The target is a ribosome hibernation-promoting factor (HPF/YfiA family) from Niastella, or possibly one domain of it. Its site spanned one face of a helix and the neighbouring strands.

Target sequence: MKLNFKSQDVKIDLSLEGMLRKKVTRLEKVFDRIAGLDVFLKKIDTSRKEKYEMEGRVFIPNTSFFCREKGDSVEDAINNVIENLTRQLRWKKEERVEIW

Starting 82-residue minibinder: GLISEEEFERVAAEAEAAVAAGEGISYLYQTPIYRKYVRLLRERGIELDPETQRLEYRLVRLFKRDPRRGLREFRKLIDALA

The predicted pose of the binder on its target:
């Protein structure tokens, strides 16, 4: 599938891209017709917890699902987005398909 | 944690507007109500409870047709888990 990874105030290096691609394979295990995933990662200007925010939109045939999550680290924010999108994809997989 | 009537009404009104604007089910997953539900599952170690998962799917389907009713049922589920 196509992956578009953008950021603000966070450097995207090969290690971070590799981590994201590994976690993205979890989405593909849940739903086999994923066309793409757009993610946007930013650092929030705060000295407290939840320093990072990630938005994610997964595209499947005829629709997309969106979430926005925060995390204490970049990895936490990514995990939260992947988990949220996984729940939405699971719902879509289990939805009665009346078009059939 | 209980969800106050004031918070519920605010979230429900926002959800109705979001669904009317075409956001589908994704808005549900952003609400404080859904986030609290997920937190309760995590705190109680309910990762793959089939009964709760099946109920969740039915409530998401209800939310799609009637966001206020869906959220009310999620609030009831949260209260039962608390």
């Amino acid at each position: 599938m196509k992956l578009n990874f953008k950021s603000q105030d966070v450097k995207i290096d090969l290690s971070l891209e590799g981590m994201l691609r590994k976690k993205v394979t979890r989405l593909e295990k849940v739903f086999d017709r994923i066309a793409g995933l757009d993610v946007f990662l930013k650092k929030i200007d705060t000295s407290r917890k939840e320093k990072y925010e990630m938005e994610g939109r997964v595209f499947i045939p005829n629709t997309s699902f969106f979430c926005r999550e925060k995390g204490d680290s970049v990895e936490d924010a990514i995990n939260n987005v992947i988990e949220n999108l996984t729940r939405q994809l699971r719902w879509k997989k289990e939805e009665r398909v009346e078009i059939w | 944690g209980l969800i106050s009537e004031e918070e519920f009404e605010r979230v429900a009104a926002e959800a109705e507007a979001a669904v009317a604007a075409g956001e589908g089910i994704s808005y549900l997953y952003q609400t404080p109500i859904y986030r609290k539900y997920v937190r309760l599952l995590r705190e109680r170690g309910i990762e793959l409870d089939p009964e709760t998962q099946r109920l969740e799917y039915r409530l998401v389907r209800l939310f799609k047709r009637d966001p206020r009713r869906g959220l009310r049922e999620f609030r009831k589920l949260i209260d039962a888990l608390a």

All structures here were modelled, so every effect on binding is a prediction, not a measurement. Each mutant was compared with the parent sequence, the best binder design up to that point.

## Mutant 1

Ser26→Tyr/Gln30→Leu was predicted to bind far worse. Both original side chains had hydrogen-bonded to the target's strand backbone: Ser26 at Phe66, Gln30 at Phe66 and Arg68. The mutant could not be placed reliably, but tyrosine may have been too bulky, and leucine's side chain cannot hydrogen-bond.

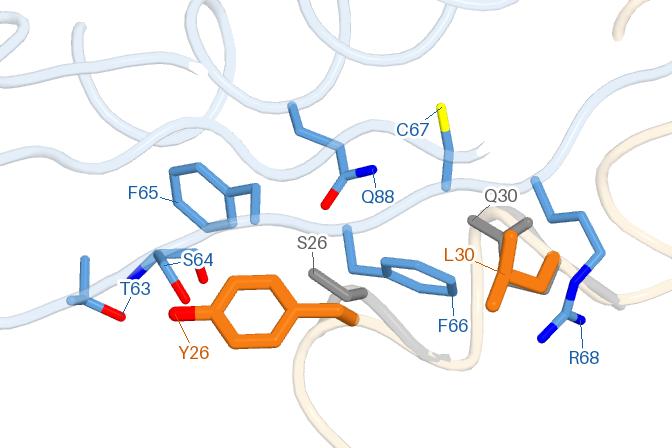
Ser26→Tyr/Gln30→Leu laid onto the parent's pose near target Phe66 and Arg68, with old side chains gray, new ones orange and target residues blue. In every panel, a dashed line is a polar contact in that particular model; only those that persist from model to model count as bonds in the text.

## Mutant 2

Computed binding went down with Tyr29→Gln/Val38→Tyr. Tyr29 had packed against target Arg87 and Gln88, while Val38 only grazed Arg87. The new pose was uncertain; losing the ring's broad surface was one plausible cost.

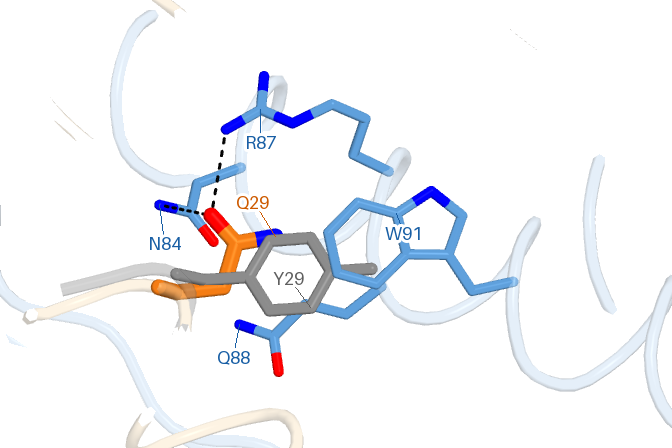
Tyr29→Gln near target Asn84, Arg87 and Gln88.

## Mutant 3

Gln30→His/Tyr57→Arg was predicted to bind much worse. No dependable pose emerged. Histidine may not have reproduced glutamine's bonds to the strand, and arginine put a positive charge where Tyr57 had rested on target Arg90, Trp91 and Glu94.

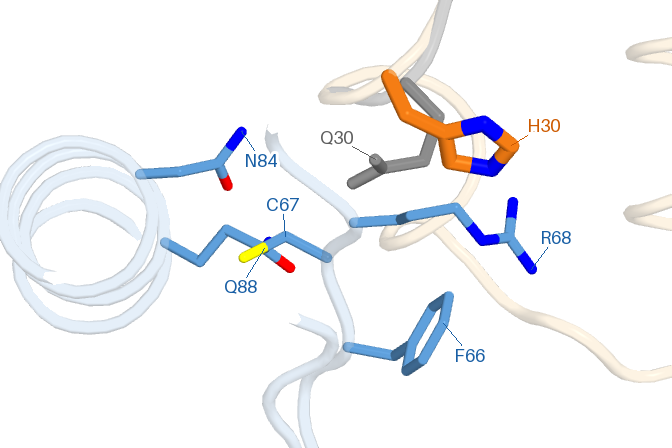
Gln30→His laid onto the parent's pose near target Phe66, Cys67 and Arg68.

## Mutant 4

With Tyr57→Gln/Lys64→Asn, computed binding fell. Both original residues had packed on target Trp91, and Lys64 formed a salt bridge with target Glu95. The shorter, neutral replacements probably covered less of the tryptophan, though their placement was unresolved.

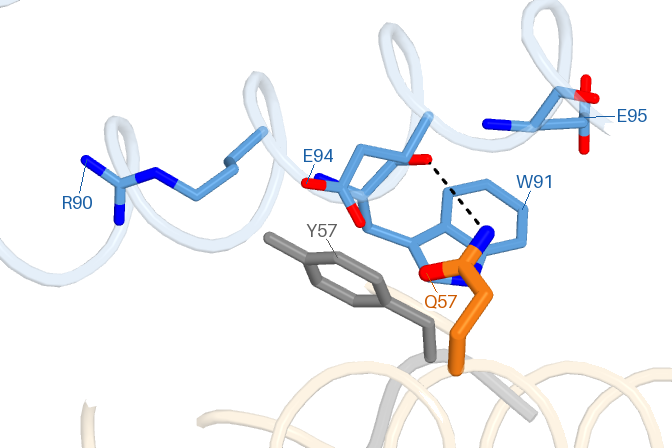
Tyr57→Gln near target Arg90, Trp91 and Glu94.

## Mutant 5

Glu56→Arg/Tyr57→Lys lowered computed binding sharply. Glu56 had paired with target Arg87. The model settled on no clear arrangement, but two new positive charges beside target Arg87 and Arg90, plus the missing ring, offered a likely explanation.

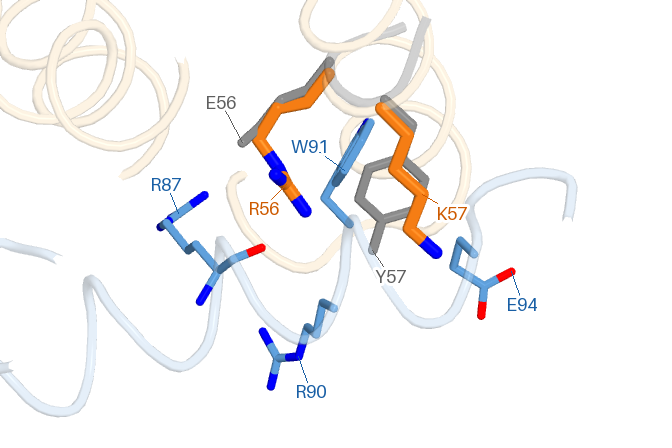
Glu56→Arg/Tyr57→Lys laid onto the parent's pose near target Arg87, Arg90 and Trp91.

## Mutant 6

Glu56→Lys/Arg61→Asp was predicted to bind far worse. Arg61 had only brushed target Trp91 and Glu98. Either charge reversal could have introduced repulsion, lysine with target Arg87 or aspartate with Glu98, but there was no trustworthy pose to check.

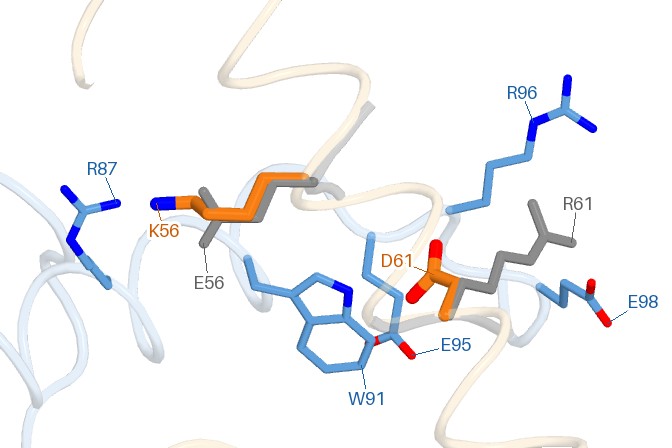
Glu56→Lys/Arg61→Asp laid onto the parent's pose near target Arg87, Trp91 and Glu98.

## Mutant 7

Tyr57→Phe/Arg72→Glu was predicted to bind far better, and became the parent sequence. Phe57 kept the packing on target Arg90, Trp91 and Glu94 and added a backbone hydrogen bond to Trp91, suggesting that the ring sufficed without its hydroxyl. Position 72 made no persistent contact, though it may have contributed by making the binder less positive.

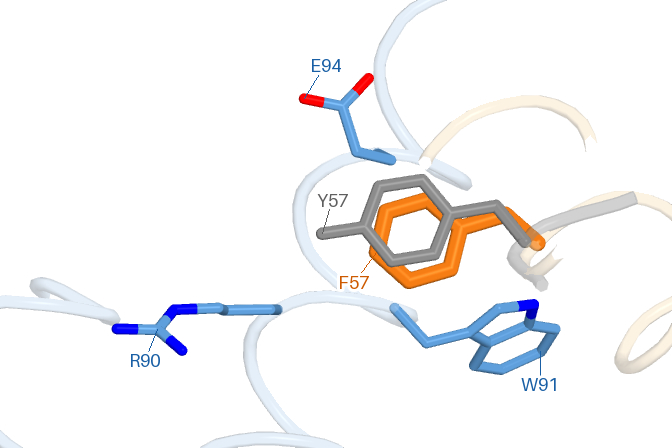
Tyr57→Phe near target Arg90, Trp91 and Glu94.

## Mutant 8

Computed binding dropped with Arg35→Ile/Arg61→Lys. Arg35 had bonded to the backbone of target Arg68 and paired with Glu69; isoleucine hardly reached either. Lys61 gained a salt bridge to target Glu98, and binder Leu48 met target Arg87. These gains apparently did not offset a looser grip on the strand, where binder Ser26 and Gln30 also lost contacts.

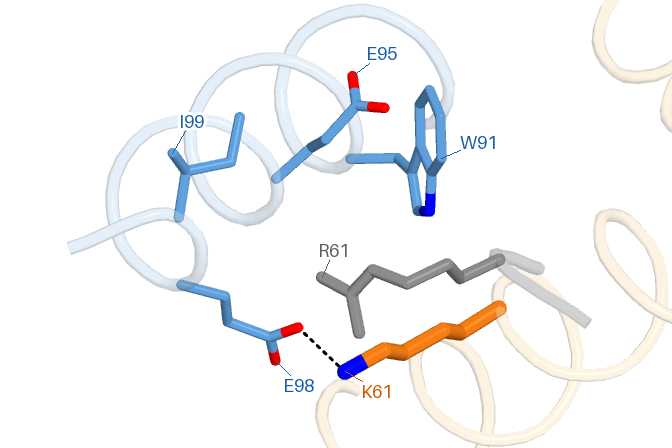
Arg61→Lys near target Trp91, Glu95 and Glu98.

## Mutant 9

Arg42→Lys/Phe57→Leu was predicted to bind much worse. Lys42 kept the salt bridge to target Glu83 and added a hydrogen bond to Asn80. Leu57 still touched target Trp91 and Glu94 but lost Arg90 and the backbone bond, making the missing ring the likelier cause. Binder Leu48 also replaced Val38 against target Arg87.

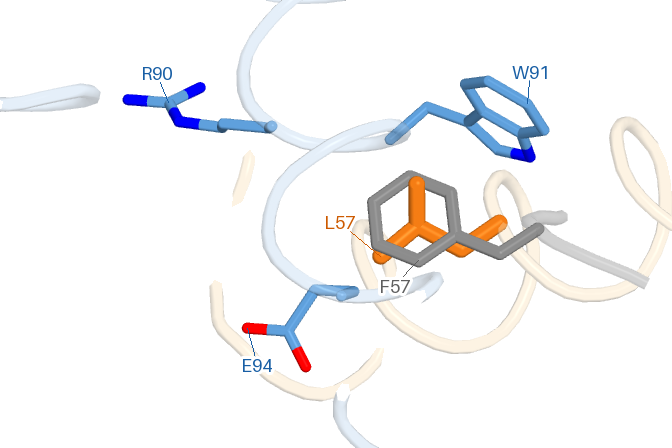
Phe57→Leu near target Arg90, Trp91 and Glu94.

## Mutant 10

Computed binding went up with Gly1→Gln/Arg39→Glu, and both substitutions were carried forward. Neither position held a steady contact before or after, so the interface did not explain the gain.

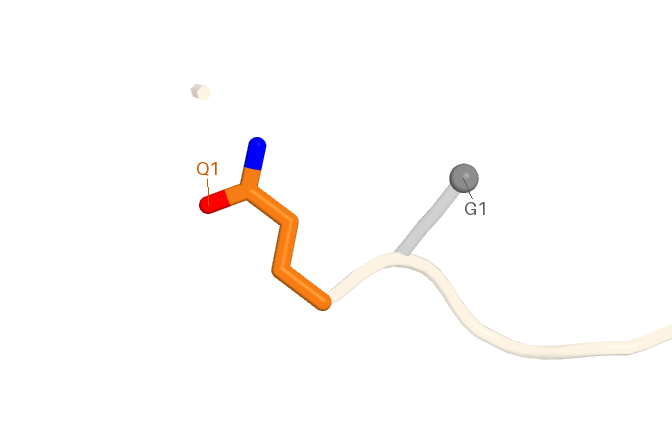
Gly1→Gln, with the old binder laid onto the new pose and no target residue close enough to draw.

## Mutant 11

Ser26→Asn/Glu47→Asp sent computed binding steeply down. Ser26 had bonded to target Phe66 and Gln88, and the loop residue Glu47 had paired with target Arg87. The pose became doubtful. Asparagine may have crowded the strand, or aspartate fallen short of the arginine.

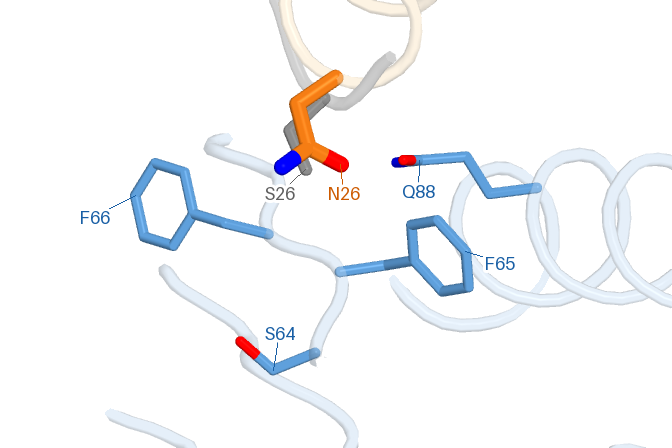
Ser26→Asn near target Phe65, Phe66 and Gln88.

## Mutant 12

Tyr29→Phe/Val38→Arg was predicted to bind far worse. Both original residues had packed on target Arg87, so a second arginine there could have been repelled. Phenylalanine kept the ring, but with no reliable pose and no separate test, the cost of losing the hydroxyl remained unknown.

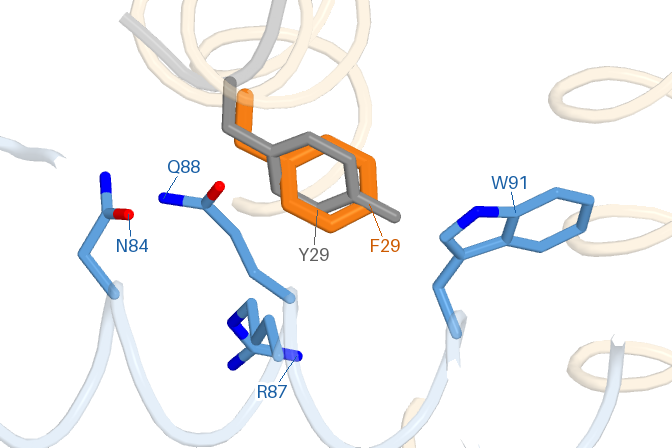
Tyr29→Phe near target Asn84, Arg87 and Gln88.

## Mutant 13

For Ile25→Leu/Ser26→Tyr, computed binding was much lower. Ile25 had fitted against target Phe65 and Trp91, and leucine branches differently. The mutant's position was unclear, but as in mutant 1, tyrosine may have been too large for serine's place.

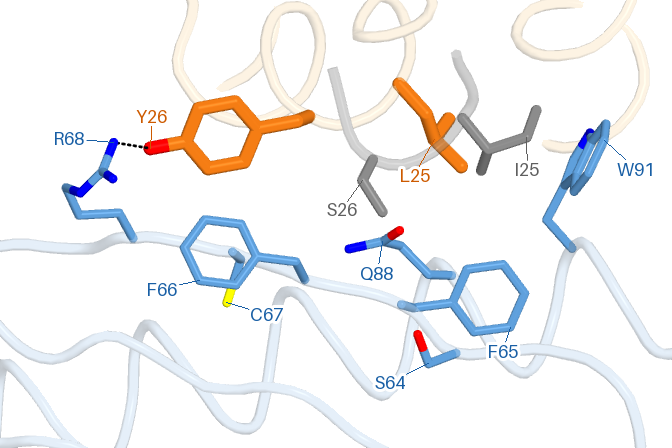
Ile25→Leu/Ser26→Tyr near target Phe65, Phe66 and Trp91.

## Mutant 14

Lys36→Ala/Ile78→Ala was predicted to bind better and became the parent sequence. Neither position engaged the target steadily in either design. Alanine suits helices, so an effect on the binder's fold was possible, but the contacts gave no explanation.

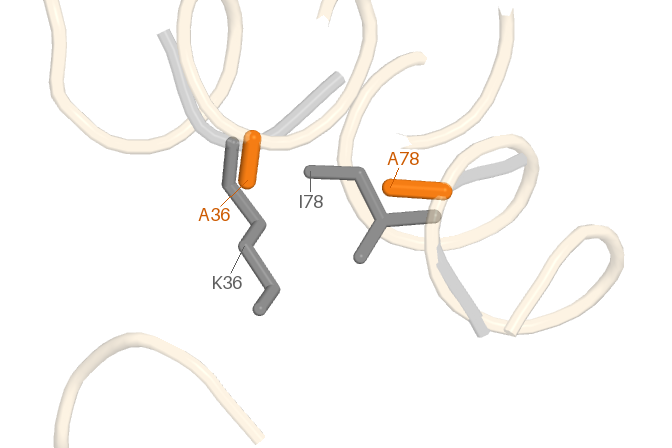
Lys36→Ala/Ile78→Ala, with no target residue close enough to draw.

## Mutant 15

Thr52→Ile/Phe63→Tyr left computed binding essentially unchanged, and was not kept. Old and new residues alike lacked lasting contact with the target, consistent with the neutral result.

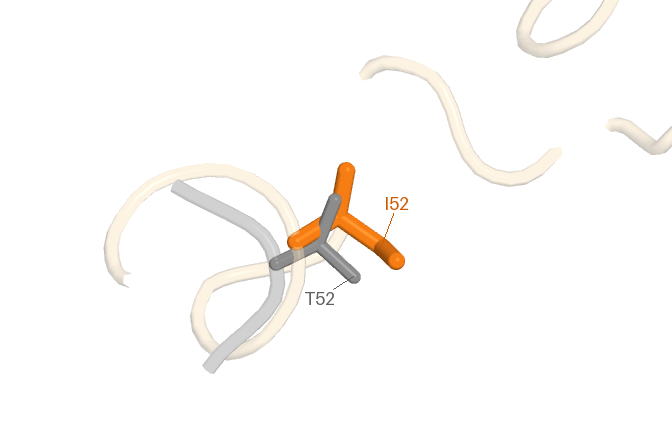
Thr52→Ile, with no target residue close enough to draw.

## Mutant 16

Tyr29→Gln/Glu56→Trp was predicted to bind far worse. Glu56 only grazed target Arg87 in this parent, whereas Tyr29 packed on Arg87 and Gln88. No firm pose resulted. The missing tyrosine ring was again a suspect, as was the bulk of tryptophan.

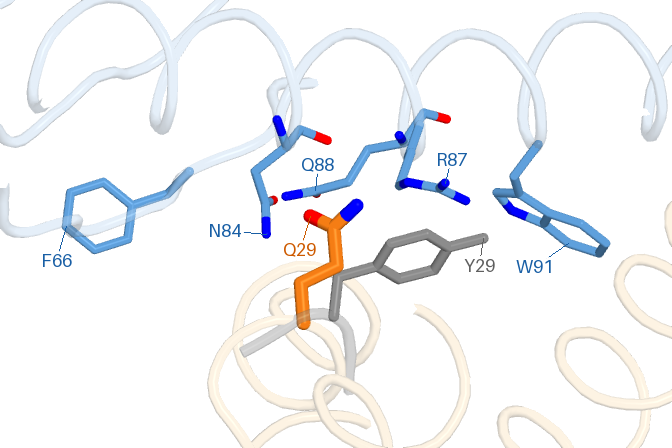
Tyr29→Gln laid onto the parent's pose near target Asn84, Arg87 and Gln88.

## Mutant 17

Computed binding fell heavily with Ile25→Met/Arg35→Phe. Ile25 had nestled against target Phe65, Gln88 and Trp91, and Arg35 had paired with target Glu69. Although the pose was uncertain, flexible methionine may have fitted less snugly, and phenylalanine could not supply the salt bridge.

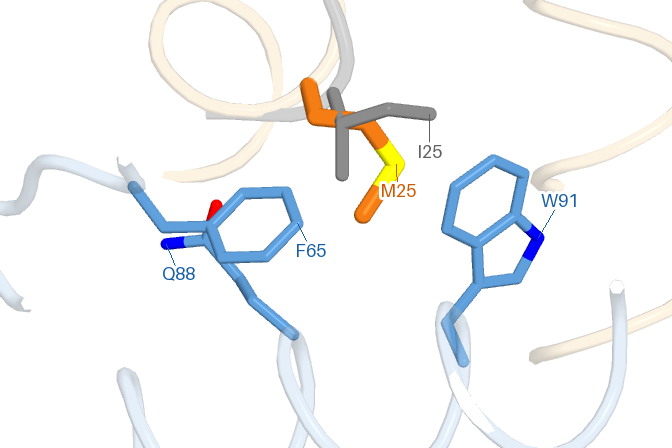
Ile25→Met near target Phe65, Gln88 and Trp91.

## Mutant 18

Ser26→Arg/Tyr34→Phe was predicted to bind much worse. Arg26 lost serine's hydrogen bonds and sat near target Arg57, probably repelling it. Phe34 still packed on target Arg87 but lost tyrosine's hydrogen bond to it. Binder Arg61 gained a salt bridge to target Glu94, while binder Glu23, Ile25 and Glu47 all lost contacts.

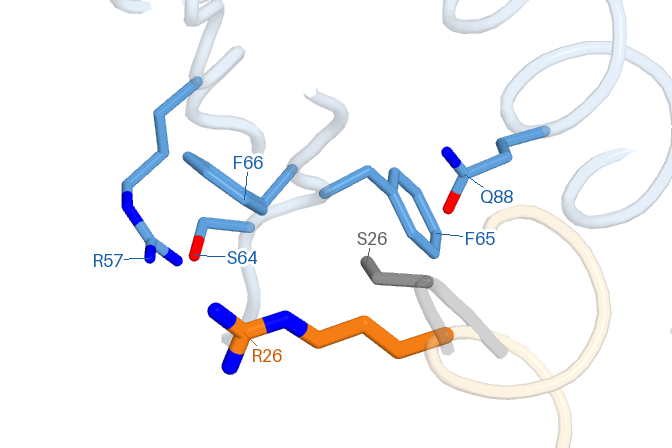
Ser26→Arg near target Arg57, Phe66 and Gln88.

## The resulting design

Mutant 14 was the best overall, carrying Gly1→Gln/Lys36→Ala/Arg39→Glu/Tyr57→Phe/Arg72→Glu/Ile78→Ala. It was predicted to bind far better than the starting design, with a confidently modelled interface. Among the substituted residues, only Phe57 touched the target steadily.

Final sequence: QLISEEEFERVAAEAEAAVAAGEGISYLYQTPIYRAYVELLRERGIELDPETQRLEFRLVRLFKRDPRRGLEEFRKLADALA

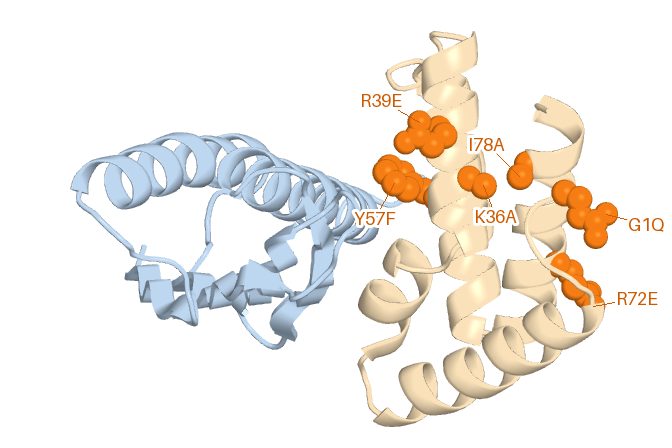
The final complex, with the target pale blue, the binder pale orange and side chains that differ from the start as orange spheres.

## What the predictions favored

Substitutions came in pairs, so preferences at single positions were inferences.

At the target's strand, the predictions favored a small hydrogen-bonding serine at binder position 26 and glutamine at 30, both reaching the backbone. Every mutant with a larger residue at 26 fared much worse.

Around target Trp91, they favored close packing by binder Ile25, Phe57, Val60, Arg61 and Lys64. Position 57 appeared to need an aromatic ring spanning target Arg90, Trp91 and Glu94. Target Arg87 was covered by binder Tyr29, Tyr34, Val38 and Glu47.

Salt bridges completed the interface: binder Glu23 with target Arg57, Arg35 with Glu69, Arg42 with Glu83, Glu47 with Arg87, and Lys64 with Glu95.

The changes to avoid, by these predictions, were new positive charges facing the target's arginines, nonaromatic residues at binder positions 29 and 57, reshaping Ile25, and hydrophobic replacements for Gln30 or Arg35.